# Reading a nanobody interface on glycerol-3-phosphatase

The nanobody in this post covers a mostly helical patch on glycerol-3-phosphatase from Maricaulis. Methionine, leucine and alanine make much of this surface greasy, while a neighboring loop presents a negatively charged glutamate.

The target sequence, which may be one domain of the enzyme: MRLDCEAVLFDMDGVLVNSNPAIEASWKAWCEVNGIDFAQMQPRLHGRKAVEVIRAFKPEADIEAEWQILIDQEMAMVGLTEPLPGAKDMLSALPEARWTIVTSAPLELARARLDAAGLPHPRLWVSARDVQRGKPAPDAFLLGAERLGHTPQDCLVIEDSRAGIEAALAGGFRSIMVGPDSETDPGASLRVLDLSGLTLFAGASGTLALATR

The starting nanobody: QVQLQESGGGLVQAGGSLRLSCATSTHLSNLKAVAWFRQAPGKEREFVAVLFSGVGYTDYANSVKNRFTISRDNAKNTVYLQMNSLKPEDTAVYYCAALTRNLRVRNPDTYDNWGQGTQVTVSS

Computed backbone of the complex, before any changes:
Amino acid sequence: MRLDCEAVLFDMDGVLVNSNPAIEASWKAWCEVNGIDFAQMQPRLHGRKAVEVIRAFKPEADIEAEWQILIDQEMAMVGLTEPLPGAKDMLSALPEARWTIVTSAPLELARARLDAAGLPHPRLWVSARDVQRGKPAPDAFLLGAERLGHTPQDCLVIEDSRAGIEAALAGGFRSIMVGPDSETDPGASLRVLDLSGLTLFAGASGTLALATR
Amino acid sequence: QVQLQESGGGLVQAGGSLRLSCATSTHLSNLKAVAWFRQAPGKEREFVAVLFSGVGYTDYANSVKNRFTISRDNAKNTVYLQMNSLKPEDTAVYYCAALTRNLRVRNPDTYDNWGQGTQVTVSS
């Protein structure tokens, strides 16, 4: 199966990099300091904004101060970040003007994760502070398409989460869902385990295509 | 430039223990991470253990988990590797390495600062 596009919008965590060890280690440390049982928190972390988790488990907190503590801990352990299969090859093959990263992470941490993973940086980003509404609202992906100068119909979104695919659908984007089949797919155009399952075609006219295998 | 010196290697019978030391030329707070790698004859260097100097988090290769413990003494600028329940397949030259940048800790190619290595030989 083949999908033609003018640009690609990548989610970062779970698509380009595996950052889970550092994320989990940071939340475990945060839970220990705060007397919170990490086992009760762990199933509520996936796909959630850090500020929402902090509010749920420590409602009296200065949310920005606690968020900064978690950012600092994740930065200190960013060396645990690993690139996911196919990410380096795909980003290296894409024309620089034809892709961006749309992430729920703060920009400083997102850059550090790419550096640790040895992955190229996009010229343009959409990060946590660029939008008021997160996934499943389409705002971040719409902003990414706008910054690249393309309509949603001309872009492909690559995501690993249900909320991310829902955000793509809401914005009128076609999408590719990556990751194991255990994650529910709300209607992606294509599903693969990771980016190594895709072949990039970059034609002379500037049209791109992603195809399975 | 960070200089690293390993010590504590030697010959030990299977099931025995050794403690390796890695003395650094700088305070450990100046480092992002200190790791142990090992290289058996004819093989590539492989990751053994890492300690993140700032937060104290530790991580291990599966082959040594629950047998090896990485630790530190900040006053001595020294990182240790306690190796228990040693097996003949643990025989290798053990290297200490340090990162000053936020790079992948399990990839030996990211490390610019290496010790000379210390031989560990586990006899059957």
């Amino acid at each position: 199966m083949r999908l033609d596009c003018e640009a690609v919008l990548f989610d970062m965590d779970g698509v380009l990099v595996n950052s889970n060890p550092a994320i989990e280690a940071s939340w475990k440390a945060w839970c220990e300091v705060n007397g919170i049982d990490f086992a009760q928190m762990q199933p509520r972390l996936h796909g959630r904004k850090a500020v929402e988790v902090i509010r749920a488990f420590k409602p009296e907190a200065d949310i920005e101060a606690e968020w900064q503590i978690l950012i600092d801990q994740e930065m200190a352990m960013v060396g645990l970040t690993e690139p996911l299969p196919g990410a380096k090859d795909m980003l290296s093959a894409l024309p620089e003007a034809r892709w961006t990263i749309v992430t729920s992470a703060p920009l400083e941490l997102a850059r550090a994760r790419l550096d640790a993973a040895g992955l190229p940086h996009p010229r343009l980003w959409v990060s946590a502070r660029d939008v008021q509404r997160g996934k499943p609202a389409p705002d971040a992906f719409l902003l990414g398409a706008e910054r690249l100068g393309h309509t949603p119909q001309d872009c492909l979104v690559i995501e690993d989460s249900r909320a991310g695919i829902e955000a793509a659908l809401a914005g009128g984007f076609r999408s590719i869902m990556v990751g194991p089949d255990s994650e529910t797919d709300p209607g992606a155009s294509l599903r693969v385990l990771d980016l190594s399952g895709l072949t990039l075609f970059a034609g002379a006219s500037g049209t791109l295509a992603l195809a399975t295998r | 430039q960070v200089q690293l010196q390993e010590s504590g290697g030697g010959l030990v019978q299977a099931g025995g223990s050794l403690r390796l030391s890695c003395a650094t030329s700088t305070h450990l707070s100046n480092l992002k991470a200190v790791a142990w790698f090992r290289q058996a004859p004819g093989k590539e260097r492989e990751f053994v253990a890492v300690l993140f100097s700032g937060v104290g988090y530790t991580d291990y290769a599966n082959s040594v988990k629950n047998r090896f413990t990485i630790s530190r003494d900040n006053a001595k600028n020294t990182v240790y590797l306690q190796m228990n329940s040693l097996k003949p397949e643990d025989t290798a030259v053990y290297y200490c390495a340090a990162l000053t940048r936020n790079l992948r800790v399990r990839n030996p190619d990211t490390y610019d600062n290496w010790g000379q290595g210390t031989q560990v030989t586990v006899s059957s």

Structures and outcomes here are computed rather than measured, with each binding change reflecting how a model rates the predicted interface. Numbering runs sequentially along each chain and follows no antibody scheme.

Two of the nanobody's binding loops form the starting interface. In CDR2, F52, V55 and Y57 gather around the target's M77. In CDR3, R104 forms a salt bridge with the target's E82, and V105 makes a backbone-to-backbone hydrogen bond with the target's G79. Each mutant is built on and compared with the baseline, the best design so far.

## The two loops, around target M77 and E82

Q: What happens with F52→R and V55→I in CDR2?

A: The mutant ranks far lower, and the baseline stays. F52 lies against the target's M77, G79 and L80, and V55 also touches that methionine. The mutant cannot be placed reliably, so its contacts are unknown. Arginine's charge may suit this greasy spot poorly, though the bulkier isoleucine could contribute.

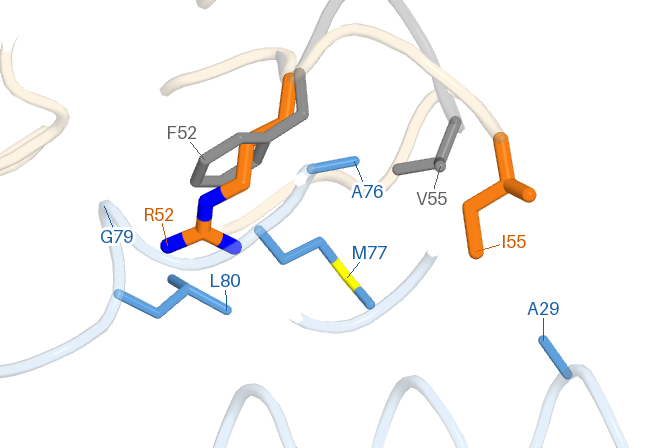
F52→R and V55→I overlaid on the baseline pose near target M77, G79 and L80, with old side chains gray, new ones orange and target residues blue. Dashes in these pictures mark polar contacts in a single prediction; the description keeps to bonds found in a majority of the models.

Q: How do L103→P, R104→F and R106→D fare in CDR3?

A: They bring a large predicted loss and are dropped. R104 pairs with the target's E82 and rests against its P83, A116 and A117, while the binder's L103 and R106 only graze the surface. No dependable complex emerges. Swapping two positive charges for a neutral ring and an acid near a glutamate is a plausible cause, as is proline's restricted backbone.

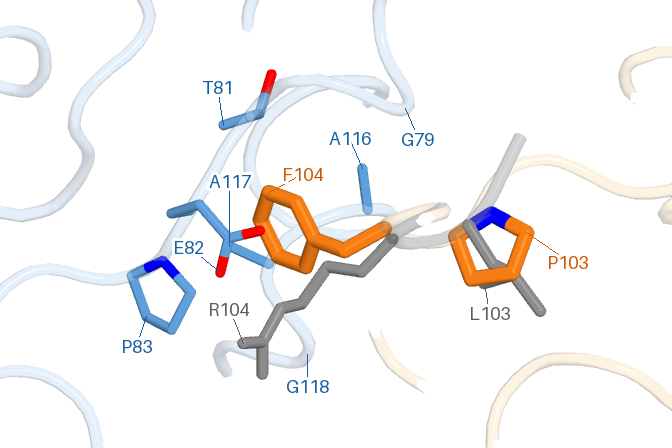
R104→F and L103→P overlaid on the baseline pose near target E82, P83 and A116.

Q: What about F52→M and Y57→R in CDR2, with L103→I in CDR3?

A: This mutant is predicted to bind far worse and is set aside. Y57 covers the target's A25, M77 and L80, sharing the latter two with the binder's F52. Losing both aromatic rings may undo that packing, but the new arrangement is too uncertain to inspect.

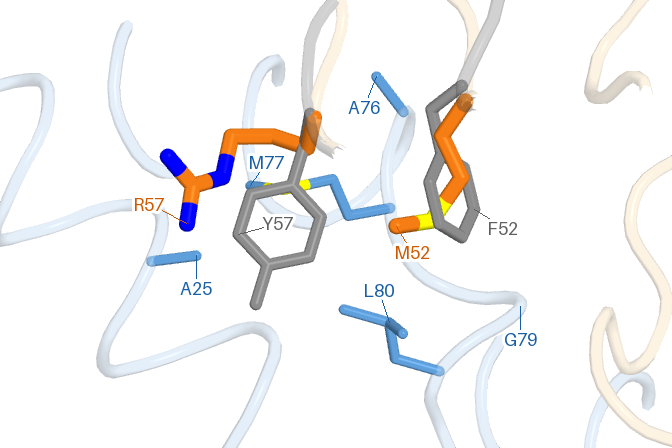
Y57→R and F52→M overlaid on the baseline pose near target A25, M77 and L80.

Q: What does Y57→M do alone?

A: It ranks far lower, so tyrosine stays, and the mutant has no trustworthy placement. Methionine is hydrophobic but narrower and more flexible. In this baseline, it may be unable to replace the ring's contact with the target's A25, M77 and L80.

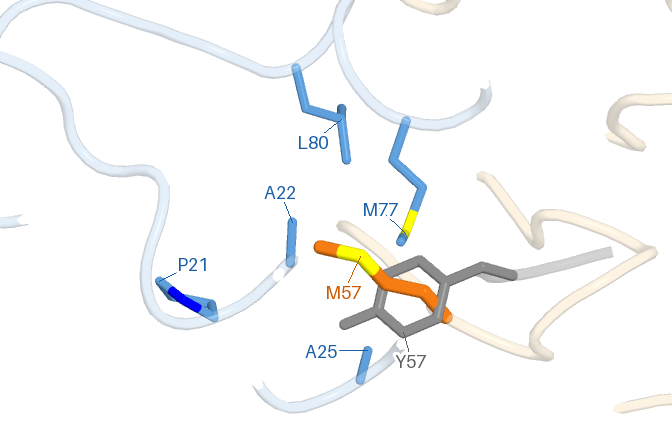
Y57→M with target P21, A25, M77 and L80.

Q: Where do R104→V and R106→G leave CDR3?

A: The result is a large predicted loss, and neither is kept. Valine cannot reproduce R104's salt bridge to the target's E82, and glycine removes another nearby positive charge while loosening the backbone. Either could matter, and there is no reliable geometry to decide.

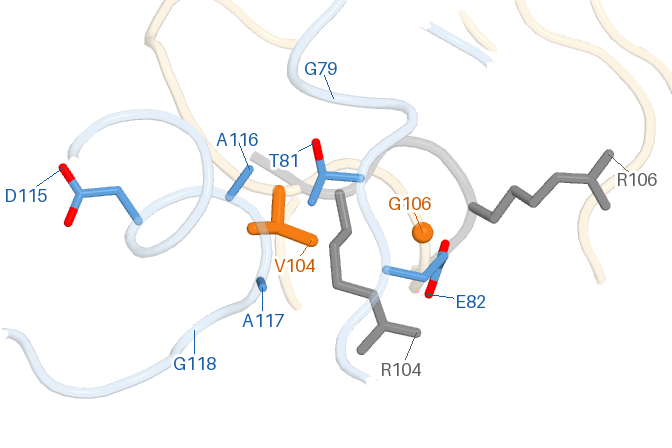
R104→V and R106→G overlaid on the baseline pose near target G79, E82 and A116.

Q: How does Y57→S fare in CDR2?

A: It is predicted to impair binding severely and is discarded. The model finds no convincing fit. Serine retains a hydroxyl but is probably too short to cover the target's A25, M77 and L80 as tyrosine does.

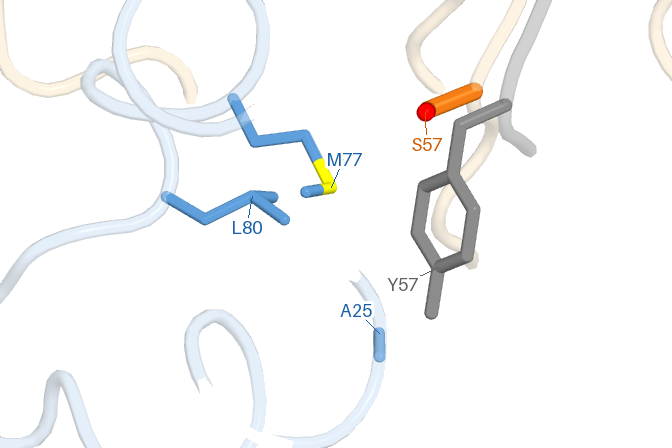
Y57→S with target A25, M77 and L80.

Q: What if CDR3 takes R104→W and R106→L?

A: The mutant ranks far lower, and both arginines stay. Its position on the target is unresolved. Tryptophan and leucine offer ample nonpolar surface, but neither can form a salt bridge with the target's E82, suggesting that bulk does not replace arginine's chemistry here.

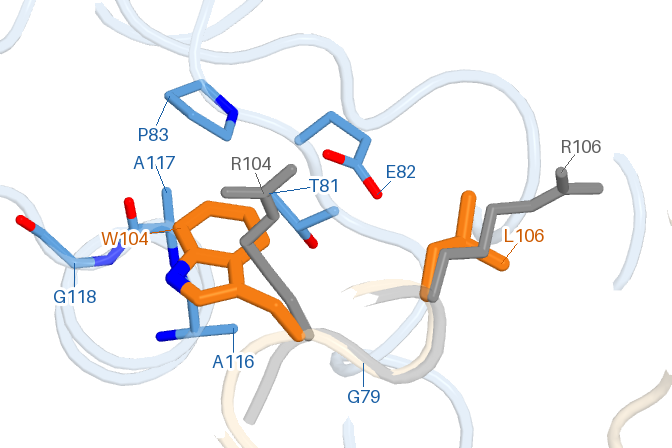
R104→W and R106→L overlaid on the baseline pose near target E82, P83 and A116.

Q: What is the effect of F52→V in CDR2?

A: A large predicted loss follows, so phenylalanine remains. The new contacts cannot be read with confidence, but this mutation isolates position 52. Valine, though hydrophobic, probably lacks the ring's reach across the target's M77, G79 and L80.

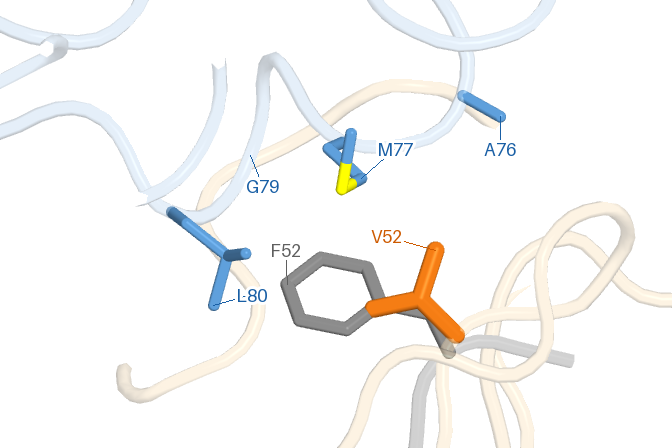
F52→V with target A76, M77, G79 and L80.

Q: How do F52→M and Y57→R behave with L103 left alone?

A: The pair is predicted to bind far worse and is dropped. The rings around the target's M77 and L80 are gone again, with no credible complex in their place. The earlier triple mutant therefore did not need L103→I to rank poorly.

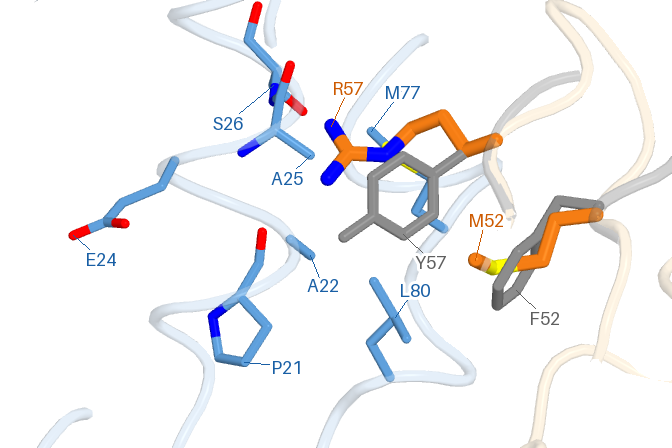
Y57→R and F52→M overlaid on the baseline pose near target E24, A25, M77 and L80.

## The rim, by target E82 and L80

Q: What does R106→T do in CDR3?

A: It ranks far lower and is not retained. R106 only brushes the target's E82, and the threonine mutant has no settled placement, so the contacts do not explain a drop this large. Longer-range electrostatic attraction may contribute.

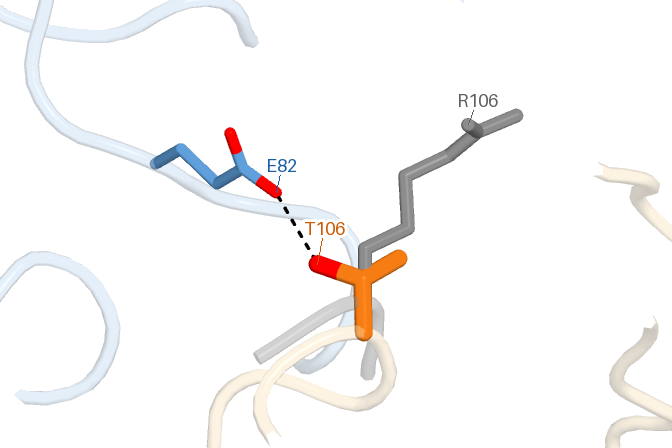
R106→T with target E82.

Q: What does D59→Y do in CDR2?

A: It gives a predicted gain and becomes the baseline. Aspartate hardly reaches the target's L80, whereas tyrosine lies against both L80 and P21. An aromatic ring probably suits these nonpolar side chains better than a carboxylate does.

Other contacts shift too. The binder's R106 gains a hydrogen bond to the backbone of target L80, while F52 loses contact with target G79, V55 with target M77, and Y57 with target L80.

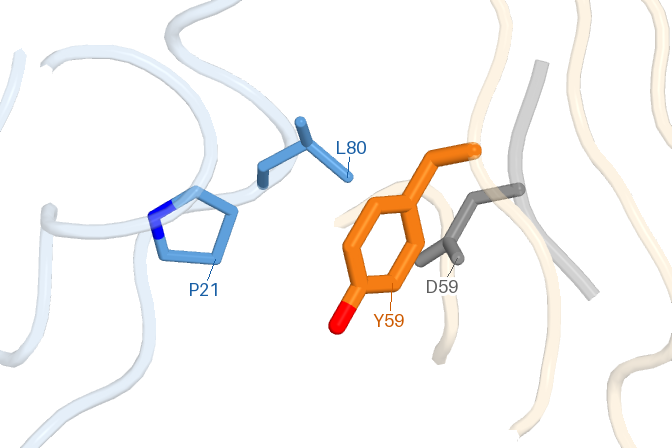
D59→Y with target P21 and L80.

## Along the target from Q73 to E82

Q: With Y59 in place, how do G54→K and Y57→M fare in CDR2?

A: The mutant ranks higher, and both mutations carry forward. Y57 had been touching the target's Q73 and M77 and hydrogen bonding to that glutamine. M57 gives up the bond and settles against the target's A25 and M77. Position 54 makes no lasting contact as either glycine or lysine.

Y57→M alone was a large predicted loss in the starting design. Perhaps Y59, now covering the target's L80, makes the ring at 57 dispensable. K54 arrives at the same time, however, so neither mutation can claim the gain.

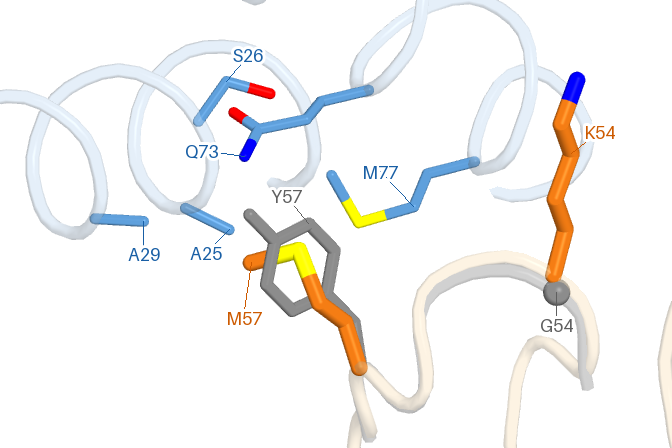
Y57→M and G54→K with target A25, Q73 and M77.

Q: What follows from L103→V and R106→L in CDR3?

A: They are predicted to impair binding sharply, leaving the baseline unchanged. L103 merely skims the target's G79, but R106 now hydrogen bonds to the backbone of target L80 and forms a salt bridge with target E82. A leucine side chain can do neither. That is the likelier cause, although the mutations are not separated and the mutant's placement is uncertain.

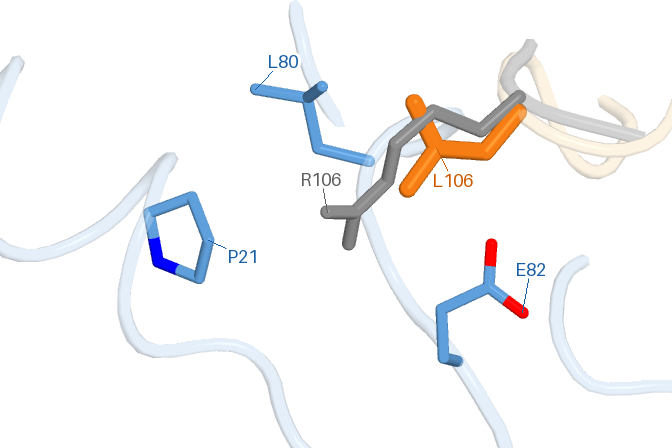
R106→L overlaid on the baseline pose near target P21, L80 and E82.

Q: What about S53→L in CDR2, with N102→D and L103→G in CDR3?

A: This mutant is predicted to bind better, and all three join the baseline. Position 53 has no stable target contact before or after, D102 loses asparagine's contact with the target's V78, and G103 grazes the target's G79 as leucine did. These contacts do not explain the gain, which might come from altered loop shape.

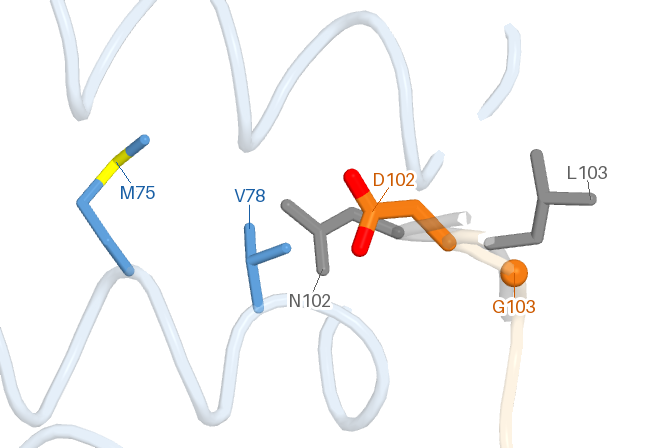
N102→D and L103→G with target M75 and V78.

Q: How does F52→Y fare in CDR2?

A: It ranks far lower, so F52 stays. Tyrosine keeps phenylalanine's contacts with the target's M77 and L80 and adds its A76, while the binder's V55 reaches target Q73. Nothing in these contacts accounts for the loss. One possibility is the cost of burying a hydroxyl against a greasy surface without a hydrogen-bond partner.

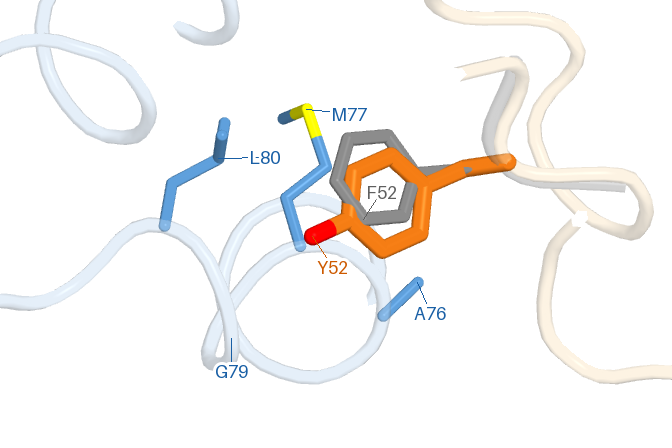
F52→Y with target A76, M77, G79 and L80.

## The whole interface

The best design carries S53→L, G54→K, Y57→M, D59→Y, N102→D and L103→G. It ranks far higher than the start, and its interface is predicted with confidence.

Its sequence: QVQLQESGGGLVQAGGSLRLSCATSTHLSNLKAVAWFRQAPGKEREFVAVLFLKVGMTYYANSVKNRFTISRDNAKNTVYLQMNSLKPEDTAVYYCAALTRDGRVRNPDTYDNWGQGTQVTVSS

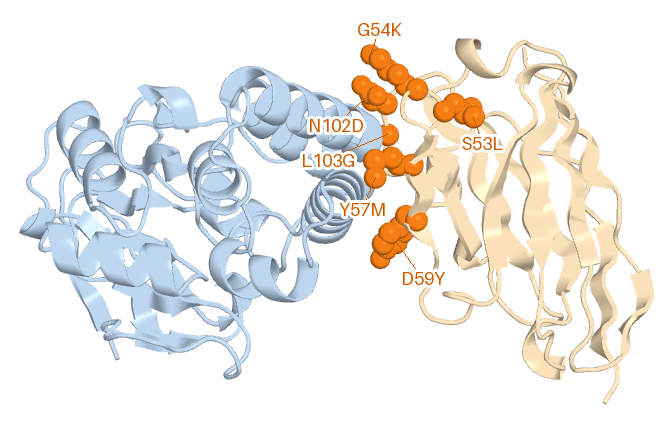
The final complex, with the target pale blue, the binder pale orange and side chains that differ from the start as orange spheres.

In CDR2, the predictions favor close hydrophobic cover: F52 on the target's M77 and L80, V55 on its A76, and an aromatic Y59 on its P21 and L80. Position 57 appears to need a sizable, largely nonpolar side chain. Methionine serves there, against target A25, Q73 and M77, but is favored only in designs that also carry Y59 and K54.

In CDR3, they favor keeping both arginines, R104 for its salt bridge to target E82 and R106 for its hydrogen bond to the backbone of target L80, although R104 is never mutated alone. Between them, V105 holds its backbone hydrogen bond to target G79.

The predictions argue against shrinking F52 or making it more polar, placing serine at 57, or trading the arginine pair for neutral or acidic residues.